# Tuning a nanobody against serine acetyltransferase

The target is serine acetyltransferase from Ruminococcus sp. YH-rum2234: MSFYYCQSRKERFVYRITHDPIFYIAKYIRLLRIEEYYFNVKKGKVGTFFYLWSFRRKNNIGNKLGIKIPKNTFGPGLTIYHHGEIIVNEKAQIGADAKLHGGNCIGNNGKNDEAPQIGDGLDLGIGAKIIGDVSLGNNICVGANAVVTKSFSGDNLTLIGIPARKR

The starting binder is a nanobody, numbered sequentially along its chain rather than by an antibody scheme: QVQLVESGGGLVQAGDSLRLSCAASGLTFSYFIFGWFRQAPGREREFVASINKTGRTDYGTDSVKGRFAISRDNAKNTMYLQMNSLKPEDTAVYYCAAAPFPPRSGEYDYWGQGTQVTVSS

This is the structural model for those sequences.
């Protein structure tokens, strides 16, 4: 399931010493999950320290990669294929096994504080964005550079264009 | 140490209302998704309702949706299930459940011990 955790020890070492983006993306996701672990269940002052430590380290890497993903926005199995601008609003809720291809935004529309609510299996193509009070089902594929601004009922849809529509 | 404690169950007559409460401790309540499940004897546990961190709700069947309402009070770290127009088929042990991010169906991280609801005709 975890794209980043099936790599050999040699591959991980090479990625580390060459500063390959995939090493830092994997570390970002790991720190996101550590941040959630120490934040979500209260573990006293030691737990608060590790929450803050992991959050700071995640931010340091995120600032370099152009990635900002708040805690508790994605279910398990998140895969990020490419770094670059990835901005997610803290109120967004996305299910398991999401795939982000880079250049993505999942956020509010500036008119209200509502953010997208999305099921499992989201596949968000490079440059694709989901903006506003948007509800989507499971296994939704959003084409490259598409901009989703309204809800679509049903599962297993492909959305394309600006504004996005069913293909 | 996460604890979810259900309360408000009991024996009622068909047509009555009950409100179940789920008090949560040991977790950062406002960042969790909560759900209610029920299990009648000899049956599999079934989904009743869920509420996400922004207050959006989902219900298991149309019959439940028209009669039951899930809500949350972040200030009191408590989630509720208002059950109206109760029927004998609603008789079950009701469980609250919690997860910090959207779970796959029925894959919640934390569970309460349950509260019995019995509806007599």
């Amino acid at each position: 399931m975890s794209f980043y955790y099936c790599q050999s020890r040699k591959e991980r070492f090479v990625y580390r010493i060459t500063h390959d983006p995939i090493f830092y993306i994997a570390k970002y996701i790991r720190l996101l999950r550590i941040e959630e672990y120490y934040f979500n269940v209260k573990k006293g002052k030691v737990g608060t320290f590790f929450y803050l430590w992991s959050f700071r380290r995640k931010n340091n890497i995120g600032n370099k990669l152009g990635i900002k993903i708040p805690k508790n926005t994605f279910g398990p199995g998140l895969t990020i294929y490419h770094h670059g601008e990835i901005i997610v609003n803290e109120k967004a809720q996305i299910g398991a096994d999401a795939k982000l291809h880079g250049g993505n935004c999942i956020g509010n529309n500036g008119k209200n504080d509502e953010a997208p609510q999305i099921g499992d299996g989201l596949d968000l193509g490079i440059g694709a964005k989901i903006i506003g009070d948007v509800s989507l089902g499971n296994n939704i594929c959003v084409g490259a550079n598409a901009v989703v601004t309204k809800s679509f009922s049903g599962d297993n849809l492909t959305l394309i264009g600006i504004p996005a529509r069913k293909r | 140490q996460v604890q979810l404690v259900e309360s408000g169950g009991g024996l009622v007559q068909a047509g009555d209302s009950l409100r179940l409460s789920c008090a949560a401790s040991g977790l950062t309540f406002s960042y969790f998704i909560f759900g209610w499940f029920r299990q009648a004897p000899g049956r599999e546990r079934e989904f009743v309702a869920s509420i996400n961190k922004t207050g959006r709700t989902d219900y298991g069947t149309d019959s439940v949706k028209g009669r039951f309402a899930i809500s949350r009070d972040n200030a009191k770290n408590t989630m509720y299930l208002q059950m109206n127009s109760l029927k004998p088929e609603d008789t079950a042990v009701y469980y609250c459940a919690a997860a910090p991010f959207p779970p796959r169906s029925g894959e919640y991280d934390y569970w309460g011990q349950g509260t019995q609801v019995t509806v007599s005709s």

The site is mostly loops. The binder's CDR1 meets target F39 and N40, at the end of a helix, and nearby K42, K71 and N72. CDR2 reaches toward target K91, Q93 and Q117, while CDR3 lies against target F74 to P76 and Q93 to D97.

All structures and binding effects here are computed estimates that only experiments could confirm. Each round modifies the incumbent, the best design so far, and is compared with it.

## Round 1

Problem: Do F32H and F101E improve predicted binding to the target?

Solution: No, they make it far worse, and no reliable pose emerges. In the starting design, F32 in CDR1 rests on target N40, and F101 in CDR3 covers target F74, G75 and P76. Glutamate plausibly suits that nonpolar patch poorly, but the histidine may also contribute.

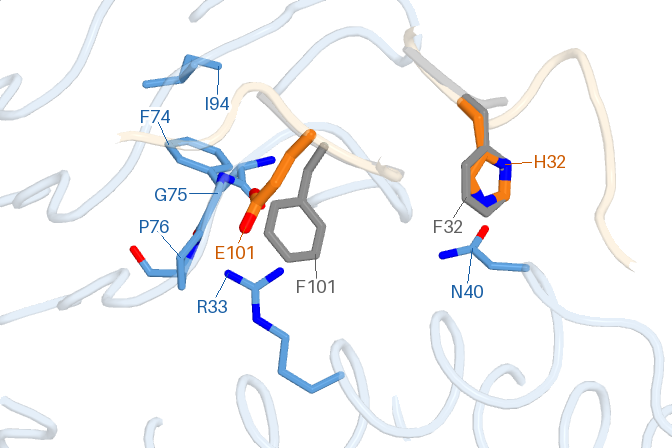
F101E and F32H, overlaid on the incumbent's pose near target N40, F74, G75 and P76, with old side chains gray, new ones orange and target residues blue. These views use one predicted model apiece and draw its polar contacts as dashes; the description keeps to bonds found in a majority of the models.

## Round 2

Problem: What are L27F and Y31N, both in CDR1, expected to do to binding?

Solution: They likely diminish it sharply, leaving the modelled pose uncertain. L27 only grazes the target, whereas Y31 lies against target F39, K71 and N72. A small asparagine probably cannot replace that broad ring, though the bulkier F27 could share the blame.

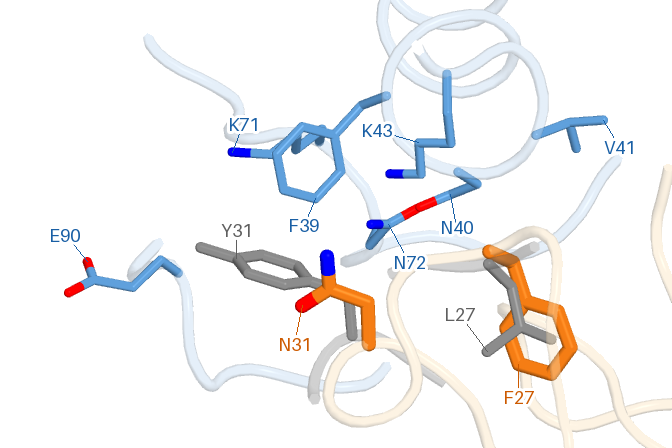
Y31N and L27F beside target F39, N40, V41, K71 and N72.

## Round 3

Problem: Are F32L in CDR1 and R56H in CDR2 likely to strengthen binding in the model?

Solution: No, they probably weaken it. L32 loses the steady contact with target N40. R56 forms salt bridges with target E114 and D133 and rests on Q117, but the shorter, mostly neutral histidine only brushes them. Either loss could matter.

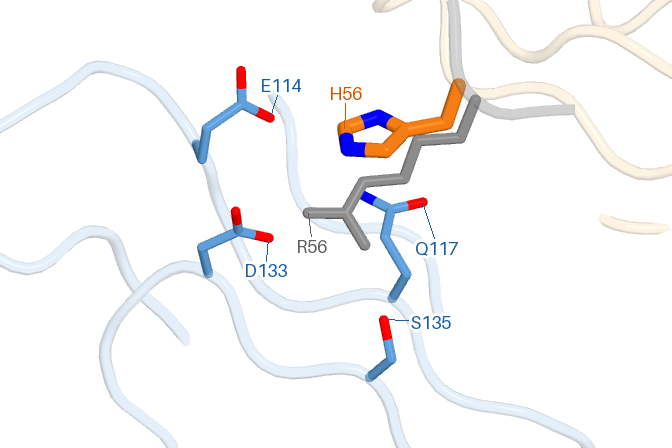
R56H beside target E114, Q117, D133 and S135.

## Round 4

Problem: Do R56H in CDR2 and P100E in CDR3 improve predicted binding?

Solution: No, they make it much worse, with no dependable pose. Besides removing the arginine again, this pair replaces a proline that sits against target N40. Proline restricts the backbone, so glutamate may loosen CDR3, although its effect is not isolated.

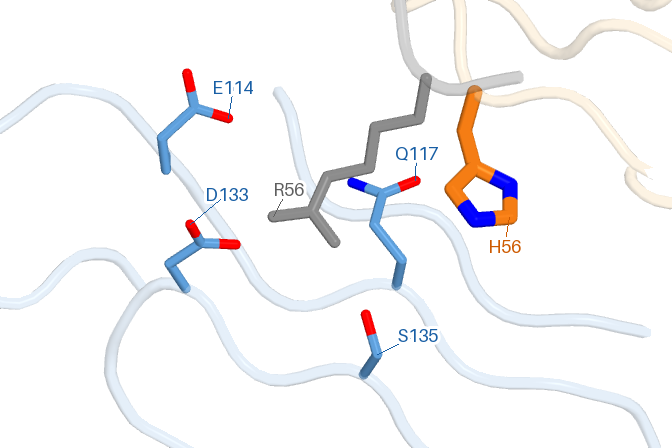
R56H with target E114, Q117, D133 and S135.

## Round 5

Problem: What is T54N, in CDR2, expected to do to binding?

Solution: It likely enhances it, and becomes part of the incumbent. Threonine simply leans on target K91. Asparagine keeps that contact and adds a hydrogen bond to the K91 backbone, while binder K53 gains a backbone hydrogen bond to target Q93. These polar links appear to outweigh binder F101 slipping off target F74.

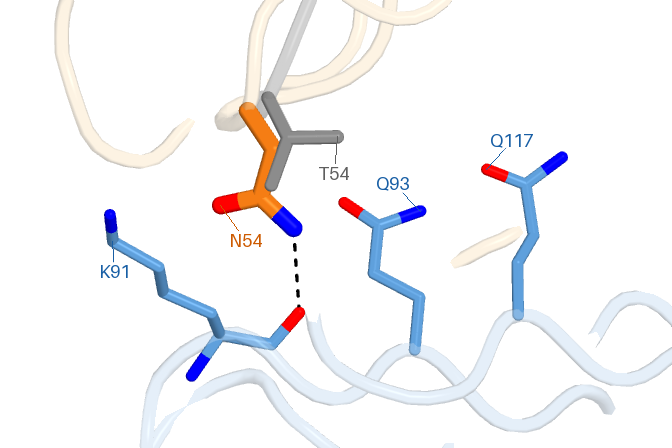
T54N near target K91, Q93 and Q117.

## Round 6

Problem: Are L27I and F32Y, both in CDR1, likely to strengthen predicted binding?

Solution: No, they probably weaken it. Position 27 stays at the fringe of the interface. Y32 keeps the contact with target N40 and adds a hydrogen bond to its backbone, but binder T28 stops packing against N40. The new bond may come at its neighbor's expense, or the branched isoleucine may disturb the loop.

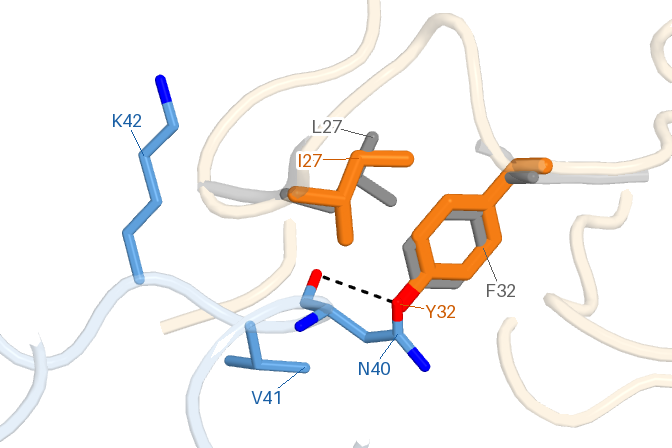
F32Y and L27I beside target N40, V41 and K42.

## Round 7

Problem: Do Y31R in CDR1 and R104S in CDR3 improve predicted binding?

Solution: No, they make it far worse, and the binder finds no convincing pose. Arginine at 31 would replace the ring with a positive charge near target K71. Serine at 104 cannot keep the salt bridge to target D97 and may fall short of A96. Both are plausible causes.

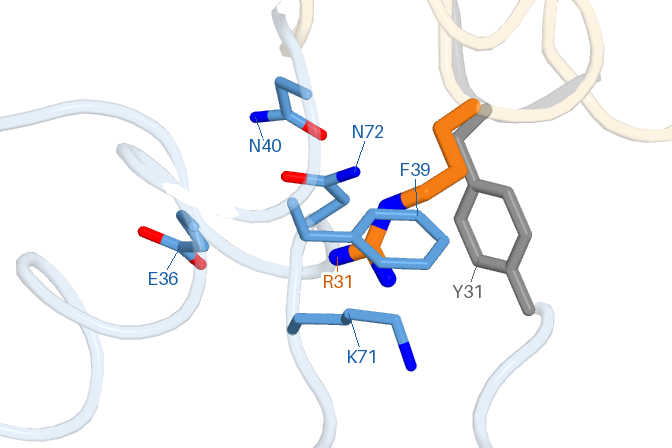
Y31R, overlaid on the incumbent's pose, with target F39, N40, K71 and N72.

## Round 8

Problem: What is G26I, in CDR1, expected to do to binding?

Solution: It likely diminishes it severely, and the modelled pose becomes unreliable. The backbone of G26 hydrogen-bonds to that of target K42. Glycine allows close approach and backbone angles that isoleucine resists, which probably explains the loss.

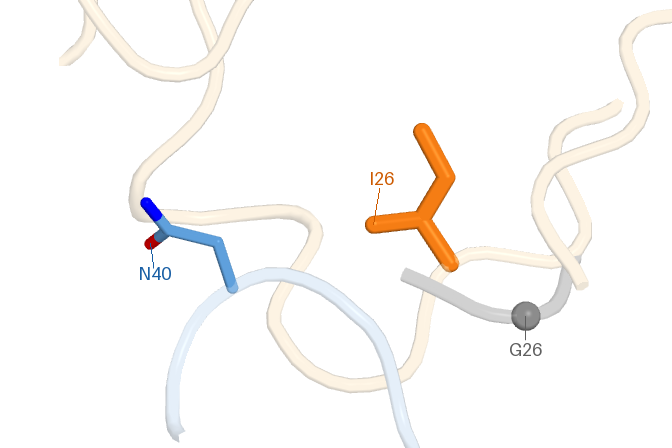
G26I, overlaid on the incumbent's pose, near target N40.

## Round 9

Problem: Is I33F, in CDR1, likely to strengthen predicted binding?

Solution: No, it is probably neutral, so the incumbent stays. Either side chain rests on target Q93. Elsewhere, binder R104 gains a salt bridge to target D120, while binder Y110 leaves target V41 and binder K53 loses its backbone bond to Q93. The shifts seem to cancel.

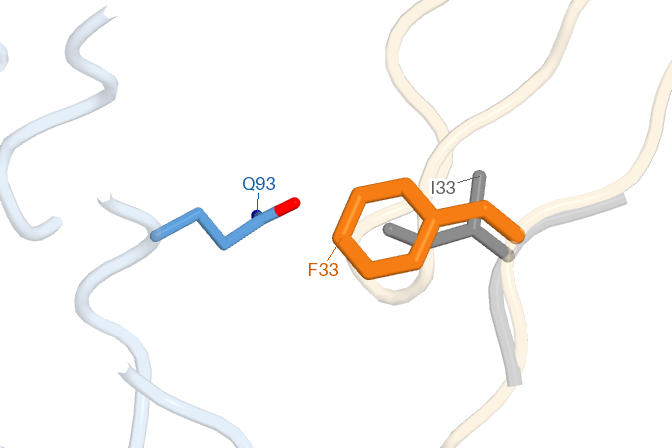
I33F beside target Q93.

## Round 10

Problem: Does F32L alone, in CDR1, improve predicted binding?

Solution: No, it makes it far worse. Leucine fails to hold target N40, and binder V2 and Y110 both come away from target V41. The flat ring apparently helps seat this whole edge. F32L could therefore account for the decline in round 3, although that drop was smaller and arose in a different background.

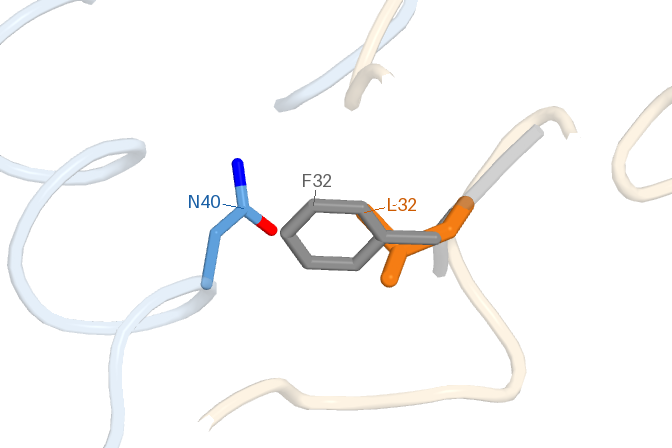
F32L beside target N40.

## Round 11

Problem: What is P100R, in CDR3, expected to do to binding?

Solution: It likely diminishes it. Arginine still touches target N40, and binder F101 gains contact with target F74 and P76. In CDR2, however, R56 trades its salt bridge with target E114 for a hydrogen bond to S135, and K53 loses its backbone bond to target Q93. Proline's rigidity may help position the binder as a whole.

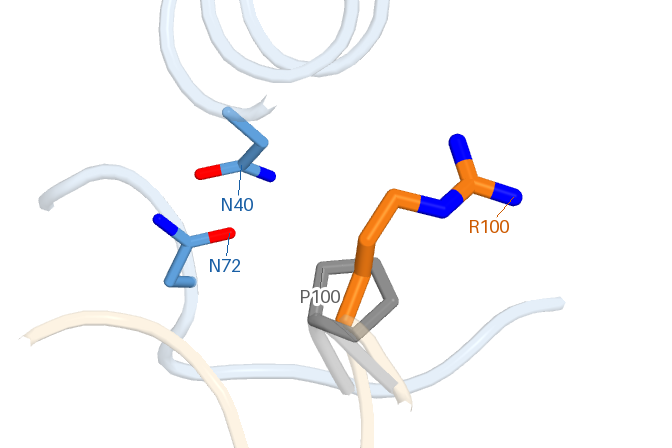
P100R near target N40 and N72.

## Round 12

Problem: Is K53S, in CDR2, likely to strengthen predicted binding?

Solution: No, it probably weakens it greatly. Lysine reaches the backbones of target N72 and E90 with hydrogen bonds and lies along K91 and Q93. Serine bonds only to Q93, and its binder neighbors N52 and N54 lose their hydrogen bonds to target Q117 and K91. The long side chain seems to anchor the loop.

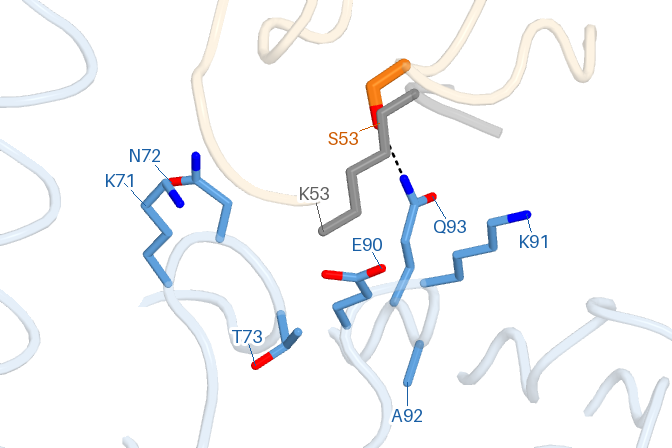
K53S among target N72, E90, K91 and Q93.

## Round 13

Problem: Do I33L in CDR1 and K53R in CDR2 improve predicted binding?

Solution: Yes, and both join the incumbent. Arginine keeps the hydrogen bond to the backbone of target E90 and packs against N72 and Q93, while L33 eases away from Q93. Binder Y31 gains a backbone hydrogen bond to target N72, and binder P102 meets target I94. Arginine preserves lysine's reach and charge, but neither substitution can be credited alone.

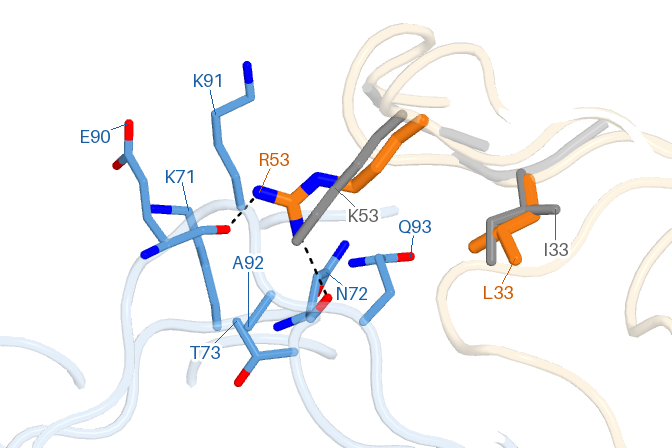
K53R and I33L among target N72, E90, K91 and Q93.

## Round 14

Problem: What is R53M, in CDR2, expected to do to binding?

Solution: It likely diminishes it drastically, with no trustworthy pose modelled. Methionine is long but uncharged, and its side chain cannot donate the hydrogen bond that arginine gives the backbone of target E90. Length alone appears insufficient.

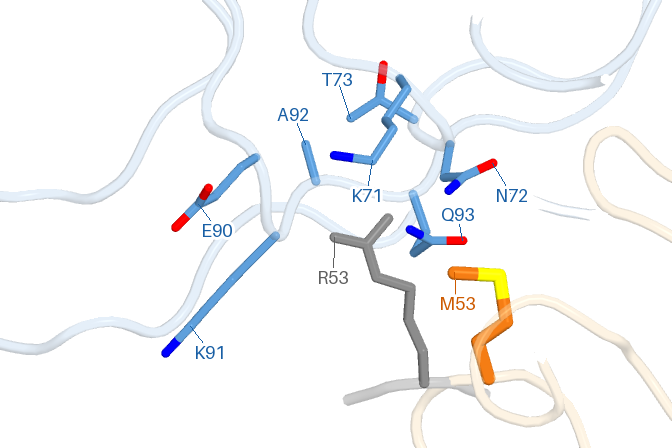
R53M among target N72, E90, K91 and Q93.

## Round 15

Problem: Are L27M in CDR1 and F101L in CDR3 likely to strengthen predicted binding?

Solution: Yes, likely, and both are carried forward. M27 remains peripheral. By now F101 touches target E36, N72, F74 and G75. Leucine keeps only E36 and N72, while binder P102 settles onto G75. A smaller nonpolar side chain may let CDR3 fit better, but the contacts do not clearly explain the gain or assign it to either substitution.

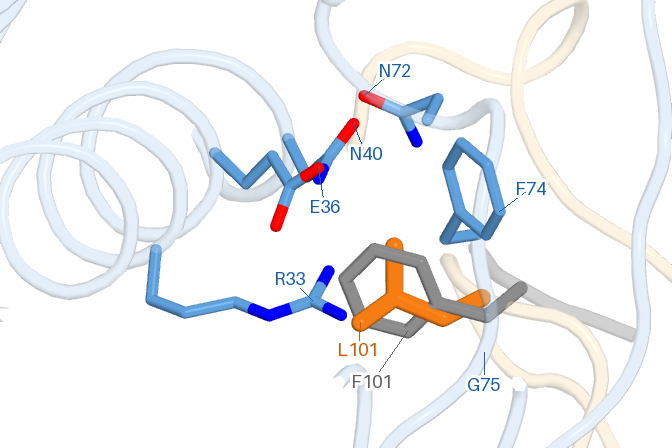
F101L among target E36, N72, F74 and G75.

## Round 16

Problem: Does P103T, in CDR3, improve predicted binding?

Solution: No, it is roughly neutral and is not kept. Proline and threonine alike only skim target D120, and binder R104 loses contact with target P76. This position probably lies too far from the surface to matter much.

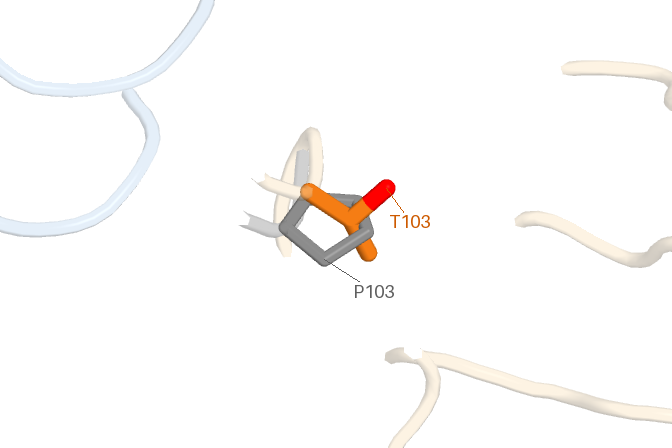
P103T, with no target residue close enough to be drawn.

## Round 17

Problem: What are R53Y and N54S, both in CDR2, expected to do to binding?

Solution: They likely diminish it greatly, leaving no credible pose in the model. In the incumbent, R53 hydrogen-bonds to the backbones of target N72 and E90, and N54 to that of K91. A rigid, neutral tyrosine and a short serine may each miss those partners.

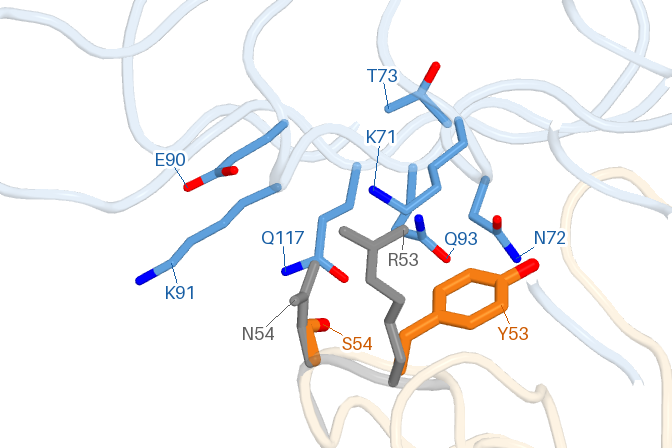
R53Y and N54S, overlaid on the incumbent's pose, among target N72, E90, K91 and Q93.

## What this target wants

The best design, from round 15, carries L27M, I33L, K53R, T54N and F101L. It has a confidently modelled interface and is predicted to bind far better than the start: QVQLVESGGGLVQAGDSLRLSCAASGMTFSYFLFGWFRQAPGREREFVASINRNGRTDYGTDSVKGRFAISRDNAKNTMYLQMNSLKPEDTAVYYCAAAPLPPRSGEYDYWGQGTQVTVSS

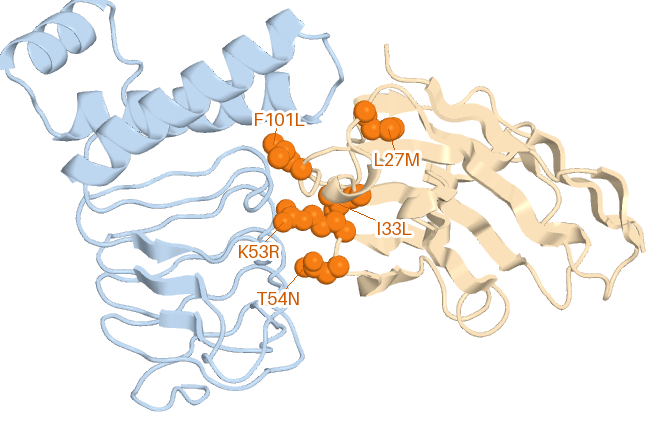
The final complex, with the target pale blue, the binder pale orange and side chains that differ from the start as orange spheres.

In CDR1, the predictions favor glycine at 26 for backbone pairing with target K42 and phenylalanine at 32 against target N40. Y31, against target F39, K71 and N72, also seems worth keeping, though it is only changed alongside other residues.

In CDR2, they favor a long, positive hydrogen-bond donor at 53, reaching the backbones of target N72 and E90, and asparagine at 54 for the backbone of target K91. In CDR3, they favor proline at 100 and a nonpolar residue such as leucine at 101. Paired substitutions give weaker support for R56, near target Q117, and R104, opposite target D97. Binder positions 33 and 103 appear more tolerant.

The predictions argue against bulk at 26, leucine at 32, short or uncharged side chains at 53, and replacing P100. Glutamate at 101 is also suspect.